# Fitting a nanobody to an exposed sheet on SRP19

How can a binder cover a hydrophobic patch and pair with the edge of a β-sheet while accommodating the charged side chains all around them? That was the problem at this site on the signal recognition particle 19 kDa protein (SRP19) from Nitrososphaerota. Every complex here was modelled, and every binding outcome was predicted from those models rather than measured.

Target sequence: MLKTRSRDYKVIWPVYFERRVSRGGGRRVPSKLALDNVTVDRIVKACRELGLEYEVFEGAYPSMWWRRTGYVVVKADGVKKEELIRRIASAMKKR

Starting nanobody (VHH): QVQLVESGGGLVQAGGSLRLSCAASGFRYNVDNMYWYRQAPGKEREWVAAISLSTGNTRYADSVKGRFTISRDNAKNTVYLQMNSLKPEDTAVYYCNVVEFPDDDSAYLYWGQGTQVTVSA

Co-folded model of the target and the binder:
């Protein structure tokens, strides 16, 4: 039996959290929640601590095609993307 | 609806070769890459290889670099994984995967059913 699966996930890029990236360049959090040297591994650790379902993929953020950081897709049951980003940023900040 | 059709798995002795295929259809939104992943019993699924659909650029996990080659048919949305110099640790279910981007914030994940690759000593 041939089956494919699709699920609605929110895309979470490391650039969203980078203090040294402008809002126009892709940062999605205020400077207070921003961090240096954000990696997929740090995002994954935060997702695990928050009990979030996630999956990791290879890729580069479009405006930073030369930096292949990867990204995380996170199942966001009833949570808006901006709130999800805030929760992940806060979890990473506490470490 | 997106469909992924995998084929080419089987039983092979160490040092042997196999070629996996994944035919994809039904995309409605942007798809940047096609991926191969594998999952051995009791282990988490791990990335193996990726190919960009727009540029043809390829990437590989360190554990398979130099032994595996991902490629695609330009006339079809079909990707291949040529696996050479197979080792017992390559034994796993191999999955084709795409991520479809309906917008800048969302993703749809599609996984094939997988194809078993078994490498005997």
């Amino acid at each position: 039996m041939l089956k494919t699966r699709s699920r609605d996930y929110k895309v979470i890029w490391p650039v969203y959290f980078e203090r040294r990236v402008s809002r126009g360049g892709g940062r999605r959090v205020p400077s207070k929640l921003a961090l240096d040297n954000v990696t997929v591994d740090r995002i994954v650790k935060a997702c695990r601590e928050l009990g979030l379902e996630y999956e990791v993929f290879e890729g580069a953020y479009p405006s930073m095609w030369w930096r292949r950081t990867g990204y995380v897709v996170v199942k966001a049951d009833g949570v808006k993307k901006e709130e999800l980003i805030r929760r992940i940023a806060s979890a990473m900040k506490k470490r | 609806q997106v469909q992924l059709v995998e084929s080419g798995g089987g039983l092979v002795q160490a040092g042997g070769s196999l070629r996996l295929s994944c035919a994809a259809s039904g995309f409605r939104y942007n798809v940047d890459n096609m991926y191969w992943y594998r999952q051995a019993p009791g282990k988490e699924r791990e990335w193996v290889a990726a190919i960009s659909l727009s540029t043809g650029n390829t990437r590989y996990a360190d554990s398979v670099k130099g032994r595996f080659t991902i490629s695609r048919d330009n006339a079809k949305n079909t990707v291949y994984l040529q696996m050479n110099s197979l080792k017992p640790e390559d034994t796993a279910v191999y999955y084709c995967n795409v991520v479809e981007f309906p917008d800048d914030d969302s993703a749809y994940l599609y996984w094939g059913q997988g194809t078993q690759v078994t490498v005997s000593a």

Numbering runs sequentially along each chain, without an antibody scheme. At the start, the binder's CDR3 paired with the backbone of target Y9 and V11, covered target F57, Y71 and V73, and offered an aspartate to target R28 and K81. Residues from CDR1, CDR2 and the framework gathered around target E58. Each design was made from the best one so far, called the template, and compared with it. All swaps were in the binder.

## Design 1

Swapping A to E at position 107 reduced predicted binding. This CDR3 alanine had paired with the backbone of target Y9 and rested against target V73. The variant could not be placed reliably, perhaps because a larger, charged group suited that nonpolar spot poorly. The starting nanobody remained the template.

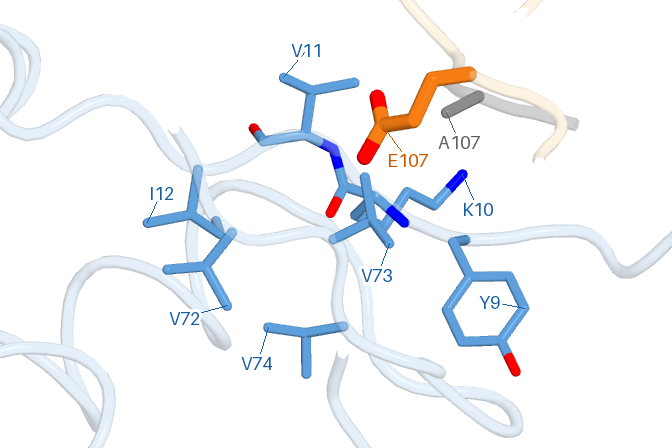
A to E at position 107, laid onto the template's pose near target Y9, V11 and V73, with the old side chain gray, the new one orange and target residues blue. Only one of the repeated predictions is pictured each time, with dashes for its possible hydrogen bonds; the text goes by what most predictions agree on, which may be fewer bonds.

## Design 2

Three CDR3 swaps, N to V at position 97, D to T at position 105 and Y to L at position 110, together ranked lower. Binder T105 kept the backbone bond to target V11 but, being neutral, lost the salt bridges to target R28 and K81. Binder L110 gave up the tyrosine's contact with target R5. Closer packing of binder V97 against target F57 and a new salt bridge from binder E100 to target R5 apparently did not compensate.

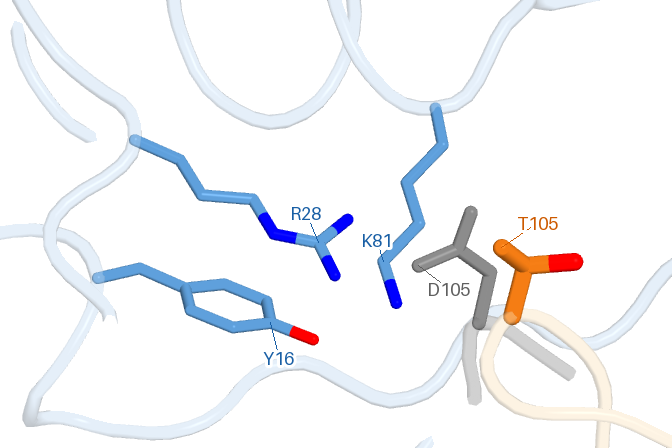
D to T at position 105, with target Y16, R28 and K81.

## Design 3

With R to K at position 59, S to V at position 106 and L to F at position 109, predicted affinity decreased sharply. In the template, CDR2 residue R59 had formed a salt bridge with target E58, while CDR3 residue L109 nestled among target Y9, E55, F57 and V73. A rigid ring may have crowded that space, but no dependable complex emerged to show it.

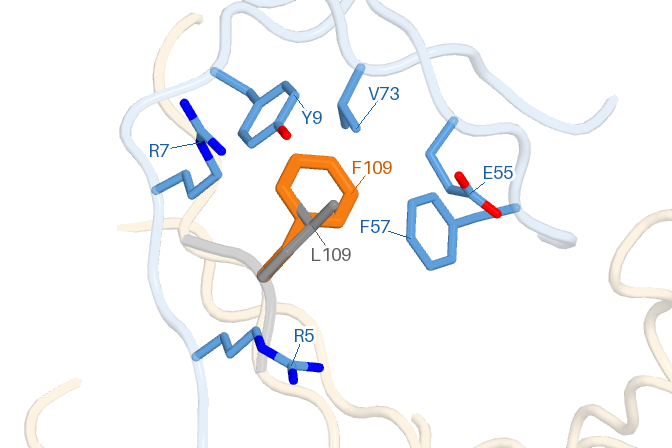
L to F at position 109, overlaid on the template's pose among target Y9, E55, F57 and V73.

## Design 4

Changing Y to Q at position 110 left predicted binding essentially unchanged. The tyrosine had leaned on target R5, whereas glutamine found no lasting partner. Elsewhere, binder E44 gained a salt bridge to target R48. Either the ring contributed little or the new pair offset its loss. The template kept its tyrosine.

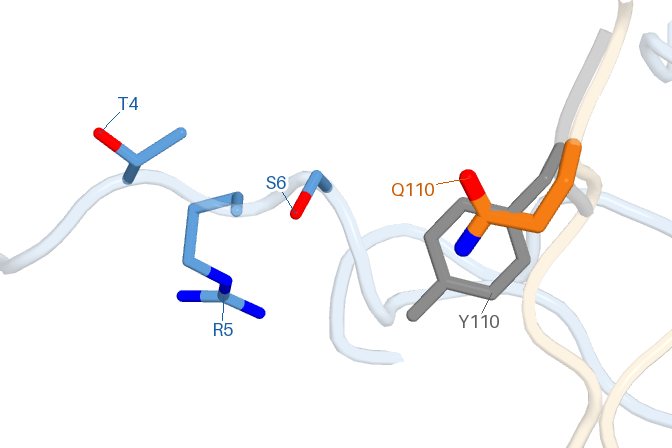
Y to Q at position 110, beside target T4, R5 and S6.

## Design 5

The combination of R to F at position 59, A to F at position 107 and L to V at position 109 was strongly disfavored by the calculation. It removed the charge that had paired with target E58 and reshaped both binder side chains lying against target V73. With no trustworthy pose, the effects could not be separated.

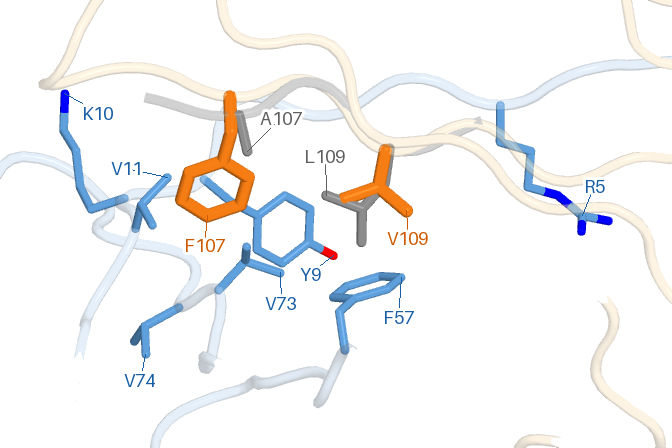
L to V at position 109 and A to F at position 107, laid onto the template's pose near target Y9, F57 and V73.

## Design 6

A lone swap of A to Q at position 107 ranked far lower, and its binding geometry was uncertain. Glutamine resembles glutamate without the charge, so charge alone was unlikely to explain design 1. Length or polarity beside target V73 seemed a better explanation for both.

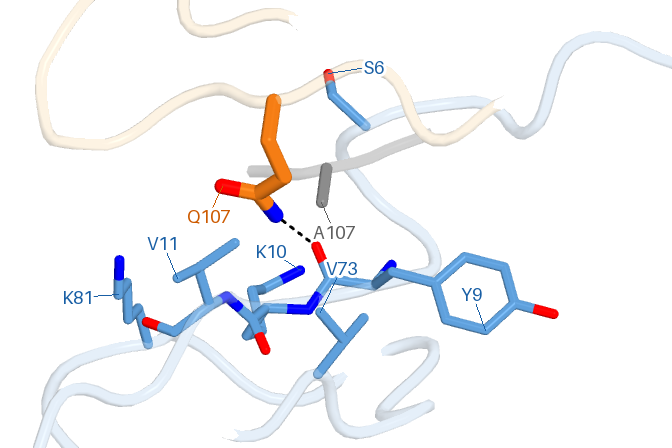
A to Q at position 107, with target Y9, V11 and V73.

## Design 7

This design combined Y to Q at position 35, R to Y at position 59 and Y to F at position 108, and predicted binding improved. In CDR3, Y108 had only grazed target R7, but F108 lay along target R5, S6 and R7. Arginine's flat head and aliphatic stem both offer surfaces for an aromatic ring.

In CDR2, Y59 gave up the salt bridge to target E58 but still touched target R68, now without two positive charges side by side. In CDR1, Q35 lost the tyrosine's packing and hydrogen bond around target F57 and E58. Binder V99 also gained contact with target Y71, while binder L109 left target Y9. Better loop packing and less repulsion plausibly outweighed the losses, though no swap was tested alone. All three entered the new template.

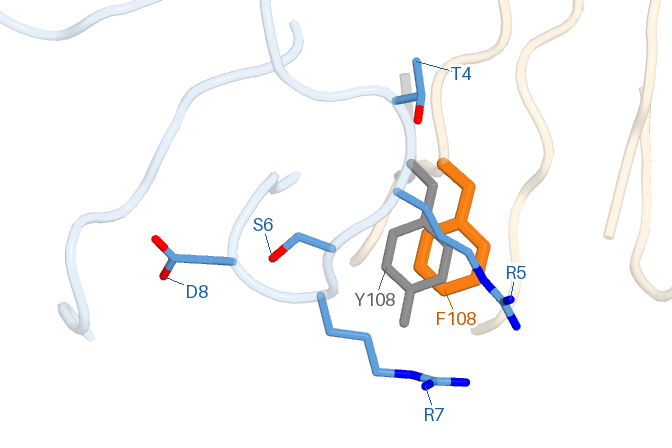
Y to F at position 108, alongside target R5, S6 and R7.

## Design 8

Predicted affinity decreased steeply after a swap of P to M at position 102. This CDR3 proline had only brushed target R7, so contacts did not explain the result. The variant had no well-defined pose, and proline's restricted backbone may have been holding the loop in shape.

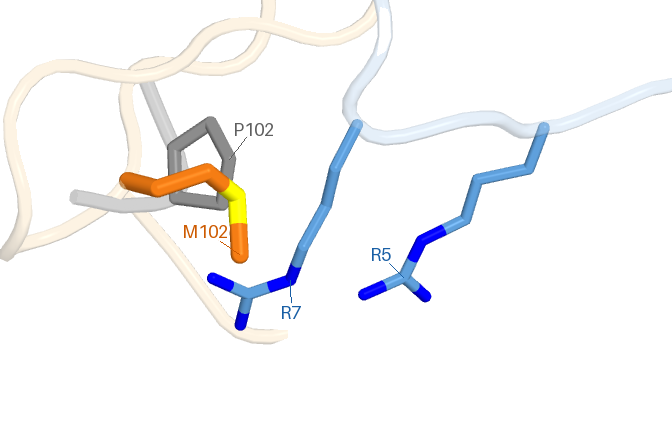
P to M at position 102, near target R5 and R7.

## Design 9

Swapping D to W at position 105, S to W at position 106 and L to D at position 109 greatly reduced predicted binding. No reliable complex was obtained, and each change was suspect. They removed the partner of target R28 and K81, added bulk beside target R7, and put a charge where leucine had covered target F57 and V73.

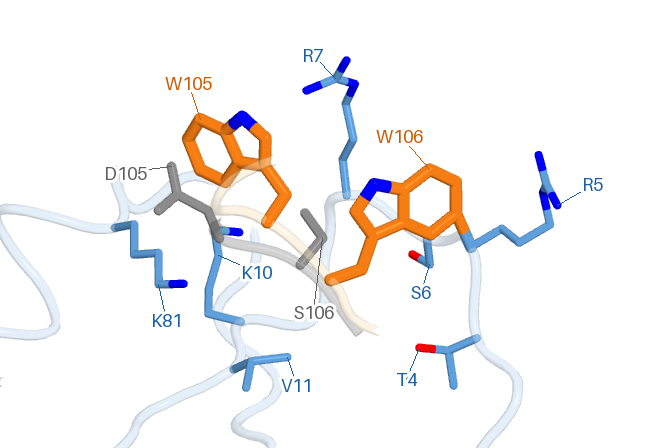
D to W at position 105 and S to W at position 106, with target R7, K10, V11 and K81.

## Design 10

A design carrying D to Y at position 103, F to I at position 108 and Y to T at position 110 ranked far below the template. Binder D103 had formed a salt bridge with target R7, and binder F108 had lain along target R5 through R7. Removing both acid and ring probably loosened the hold on that loop, although the variant's placement was too uncertain to confirm it.

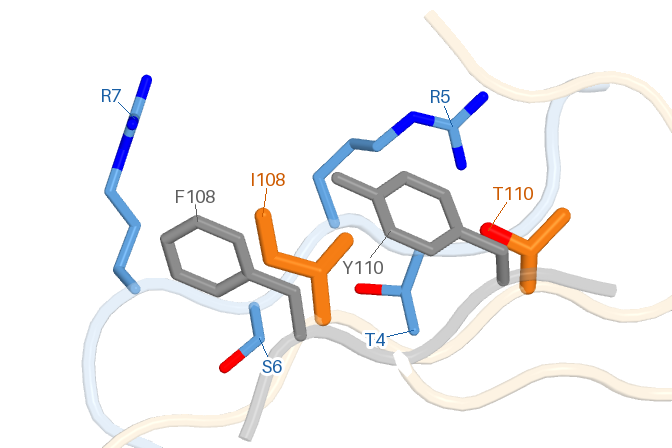
F to I at position 108 and Y to T at position 110, beside target T4 through R7.

## Design 11

Together, P to Q at position 102, L to D at position 109 and Y to W at position 110 were heavily disfavored. The model settled on no convincing arrangement. Two earlier suspects recurred, the loss of the CDR3 proline and a carboxylate facing hydrophobic target F57 and V73.

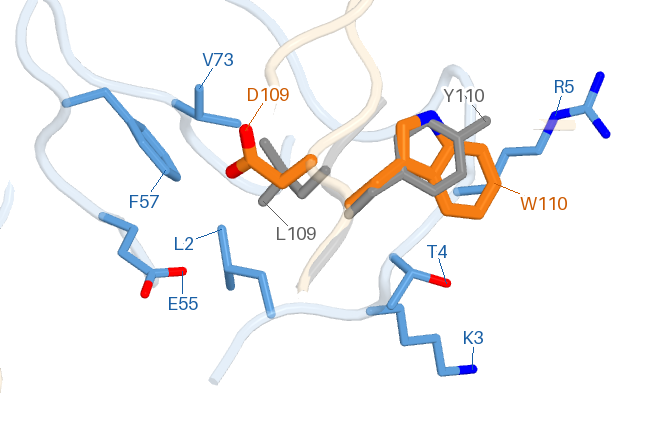
L to D at position 109 and Y to W at position 110, overlaid on the template's pose near target T4, R5, F57 and V73.

## Design 12

The swaps were R to Q at position 28, F to V at position 101 and L to Y at position 109, and predicted binding was much reduced. The binder's own R28, in CDR1, had made no persistent contact, whereas binder F101 had covered target V11 and Y71. Valine may have left that patch exposed while tyrosine overfilled the space by target F57, but there was no credible pose to check.

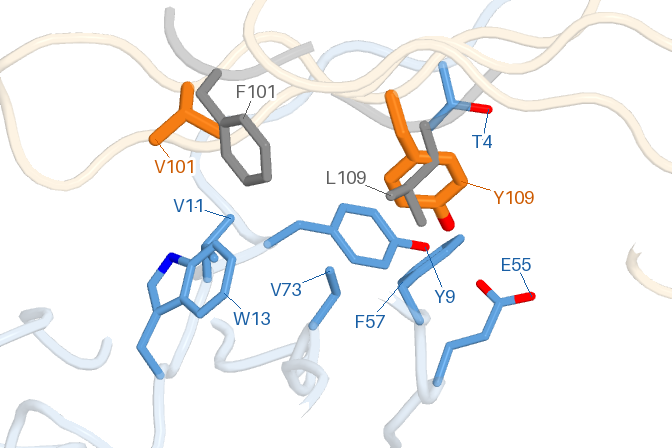
L to Y at position 109 and F to V at position 101, with target V11, W13, F57 and V73.

## Design 13

On its own, L to V at position 109 increased predicted affinity. Valine preserved the packing against target F57 and V73, and its backbone now hydrogen-bonded to target T4, which leucine had simply rested against. A shorter, β-branched residue tends to adopt an extended backbone, which may have helped the chains pair. This swap had also appeared in design 5, with other companions and on an earlier template, showing how little a combined result says about one member. V109 joined the template.

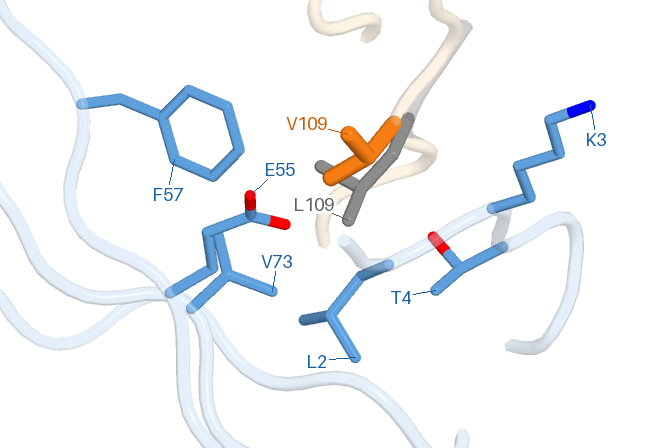
L to V at position 109, among target T4, F57 and V73.

## Design 14

Combining Y to L at position 29, N to L at position 33 and S to V at position 106 gave a much lower ranking. The two CDR1 positions had little contact before or after. Binder S106, however, had packed against target R7 and hydrogen-bonded to its backbone, and valine, which lacks a hydroxyl, did neither. Binder V109 also lost its bonds to target T4. This suggested a wider loosening of the target's N-terminal segment, despite a new salt bridge from binder E44 to target R48.

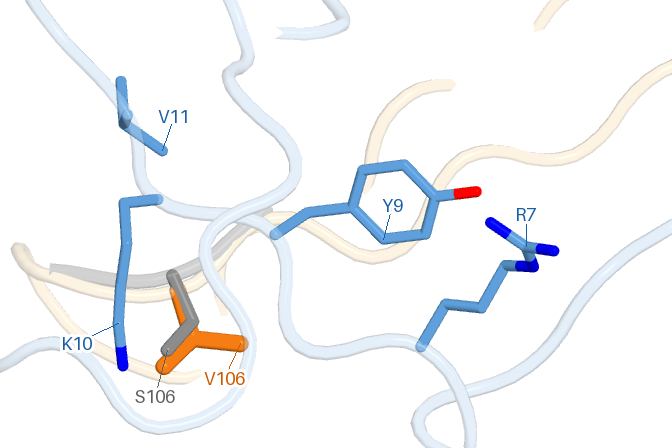
S to V at position 106, near target R7, Y9 and V11.

## Design 15

The swap of N to M at position 97 was strongly disfavored. At the base of CDR3, asparagine had sat against target F57. Methionine often suits aromatic neighbors, but its extra length may not have fitted here, and the variant could not be positioned with confidence.

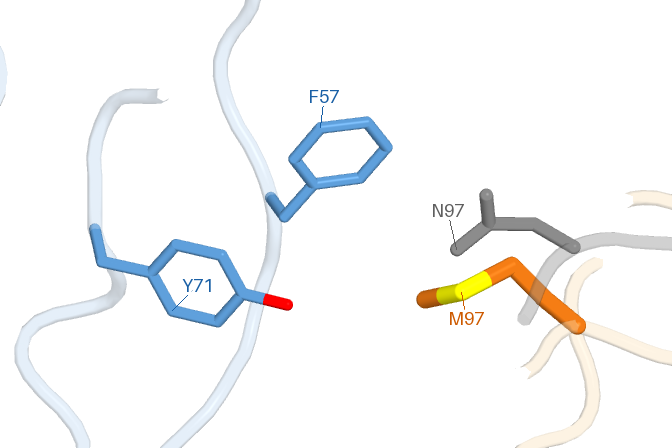
N to M at position 97, with target F57 and Y71.

## Design 16

Going from A to V at position 107 decreased predicted affinity. Valine kept the backbone pairing with target Y9 and touched more of the sheet, at target Y9, V11 and V73, while binder S106 gained a hydrogen bond to target K10. However, binder positions 107 and 109 each lost a hydrogen bond to target T4, and V109 came away from target V73. The added bulk seemed to gain contact at its neighbor's expense.

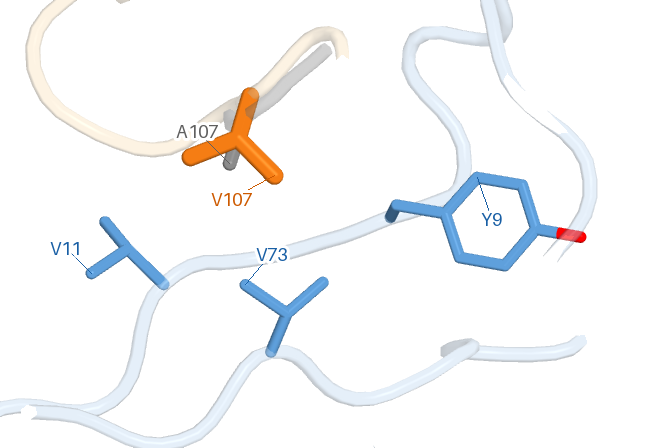
A to V at position 107, against target Y9, V11 and V73.

## Design 17

With A to W at position 107, the design ranked far lower and had no reliable pose. Alanine had fitted against target V73 while its backbone bonded to target T4 and Y9. An indole ring was probably too large to allow such a close approach.

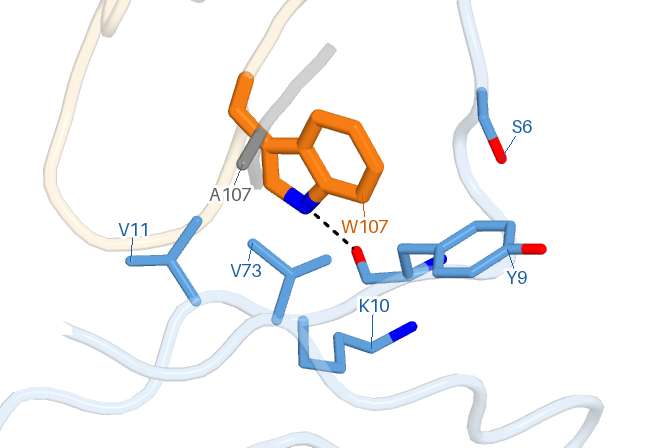
A to W at position 107, near target S6, Y9, V11 and V73.

## Design 18

Swaps of N to P at position 97, A to I at position 107 and Y to R at position 110 sharply reduced predicted binding. No clear complex resulted, leaving several possible causes. Proline could have disturbed the binder strand facing target F57, isoleucine added bulk by target V73, and arginine brought a like charge toward target R5.

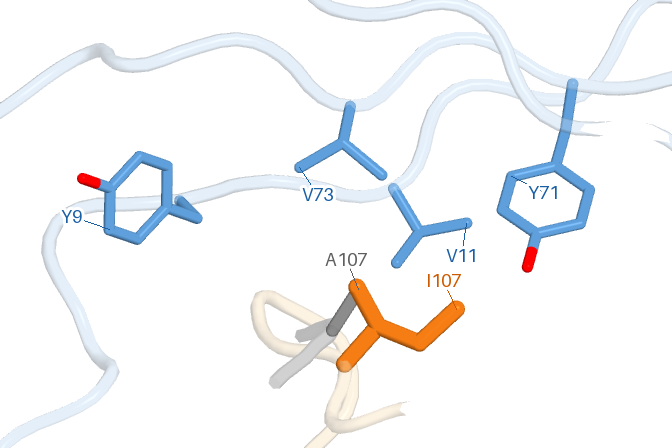
A to I at position 107, with target Y9, V11, Y71 and V73.

## Design 19

Changing S to N at position 106 was disfavored by the calculation. Asparagine hydrogen-bonded to target K10 in place of serine's contacts with target R7, and binder D103 lost its salt bridge to that arginine. Binder Q1 also left target R5, and binder Y37 lost its bond to target E58. New hydrogen bonds from binder N33 and D104, to target E58 and K81 respectively, apparently fell short of repaying those losses. Serine stayed.

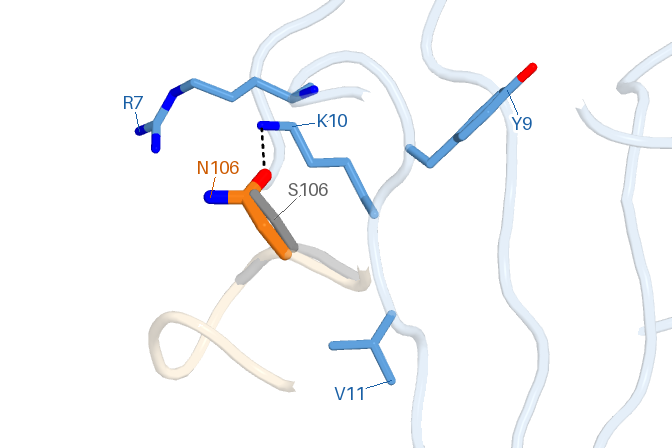
S to N at position 106, beside target R7 and K10.

## What this target wants from a binder

Design 13 was the best overall, carrying Y to Q at position 35, R to Y at position 59, Y to F at position 108 and L to V at position 109. It ranked far higher than the start, and its predicted interface was moderately confident.

Final sequence: QVQLVESGGGLVQAGGSLRLSCAASGFRYNVDNMQWYRQAPGKEREWVAAISLSTGNTYYADSVKGRFTISRDNAKNTVYLQMNSLKPEDTAVYYCNVVEFPDDDSAFVYWGQGTQVTVSA

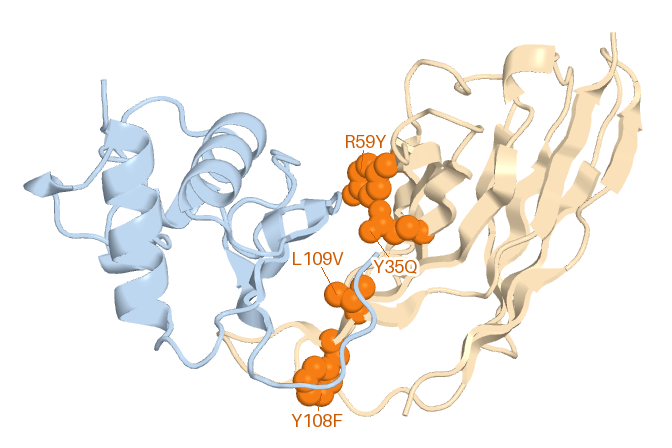
The whole final complex, with the target pale blue, the binder pale orange and side chains that differ from the start as orange spheres.

The predictions favored a CDR3 that hydrogen-bonded through its backbone to target T4, Y9 and V11, using compact side chains where the chains came closest. At binder position 107, alanine outranked every replacement tried. Valine outranked leucine at 109, and serine outranked asparagine at 106, probably through its bond to the backbone of target R7.

Around that core, the favored design met basic residues with acids, pairing binder D103 with target R7 and binder D105 with target R28 and K81. Binder N97, V99 and F101 covered the sheet at target F57, Y71 and V11. Aromatic binder residues F108 and Y59 lay against the target's R5 to R7 loop and R68 respectively, while binder Q35 and Y37 bonded to the backbone of target E58. Most of these preferences rested on modelled contacts or combined swaps, so they were less certain. Binder position 110 tolerated glutamine.

The calculations argued against enlarging binder A107 or putting methionine in place of binder N97 or P102. Designs that removed either CDR3 acid at 103 or 105, or put a charge or ring at 109, also ranked lower, though always with other swaps present. Overall, the predictions favored preserving the close fit to the target's N-terminal segment over adding side-chain contacts that disturbed it.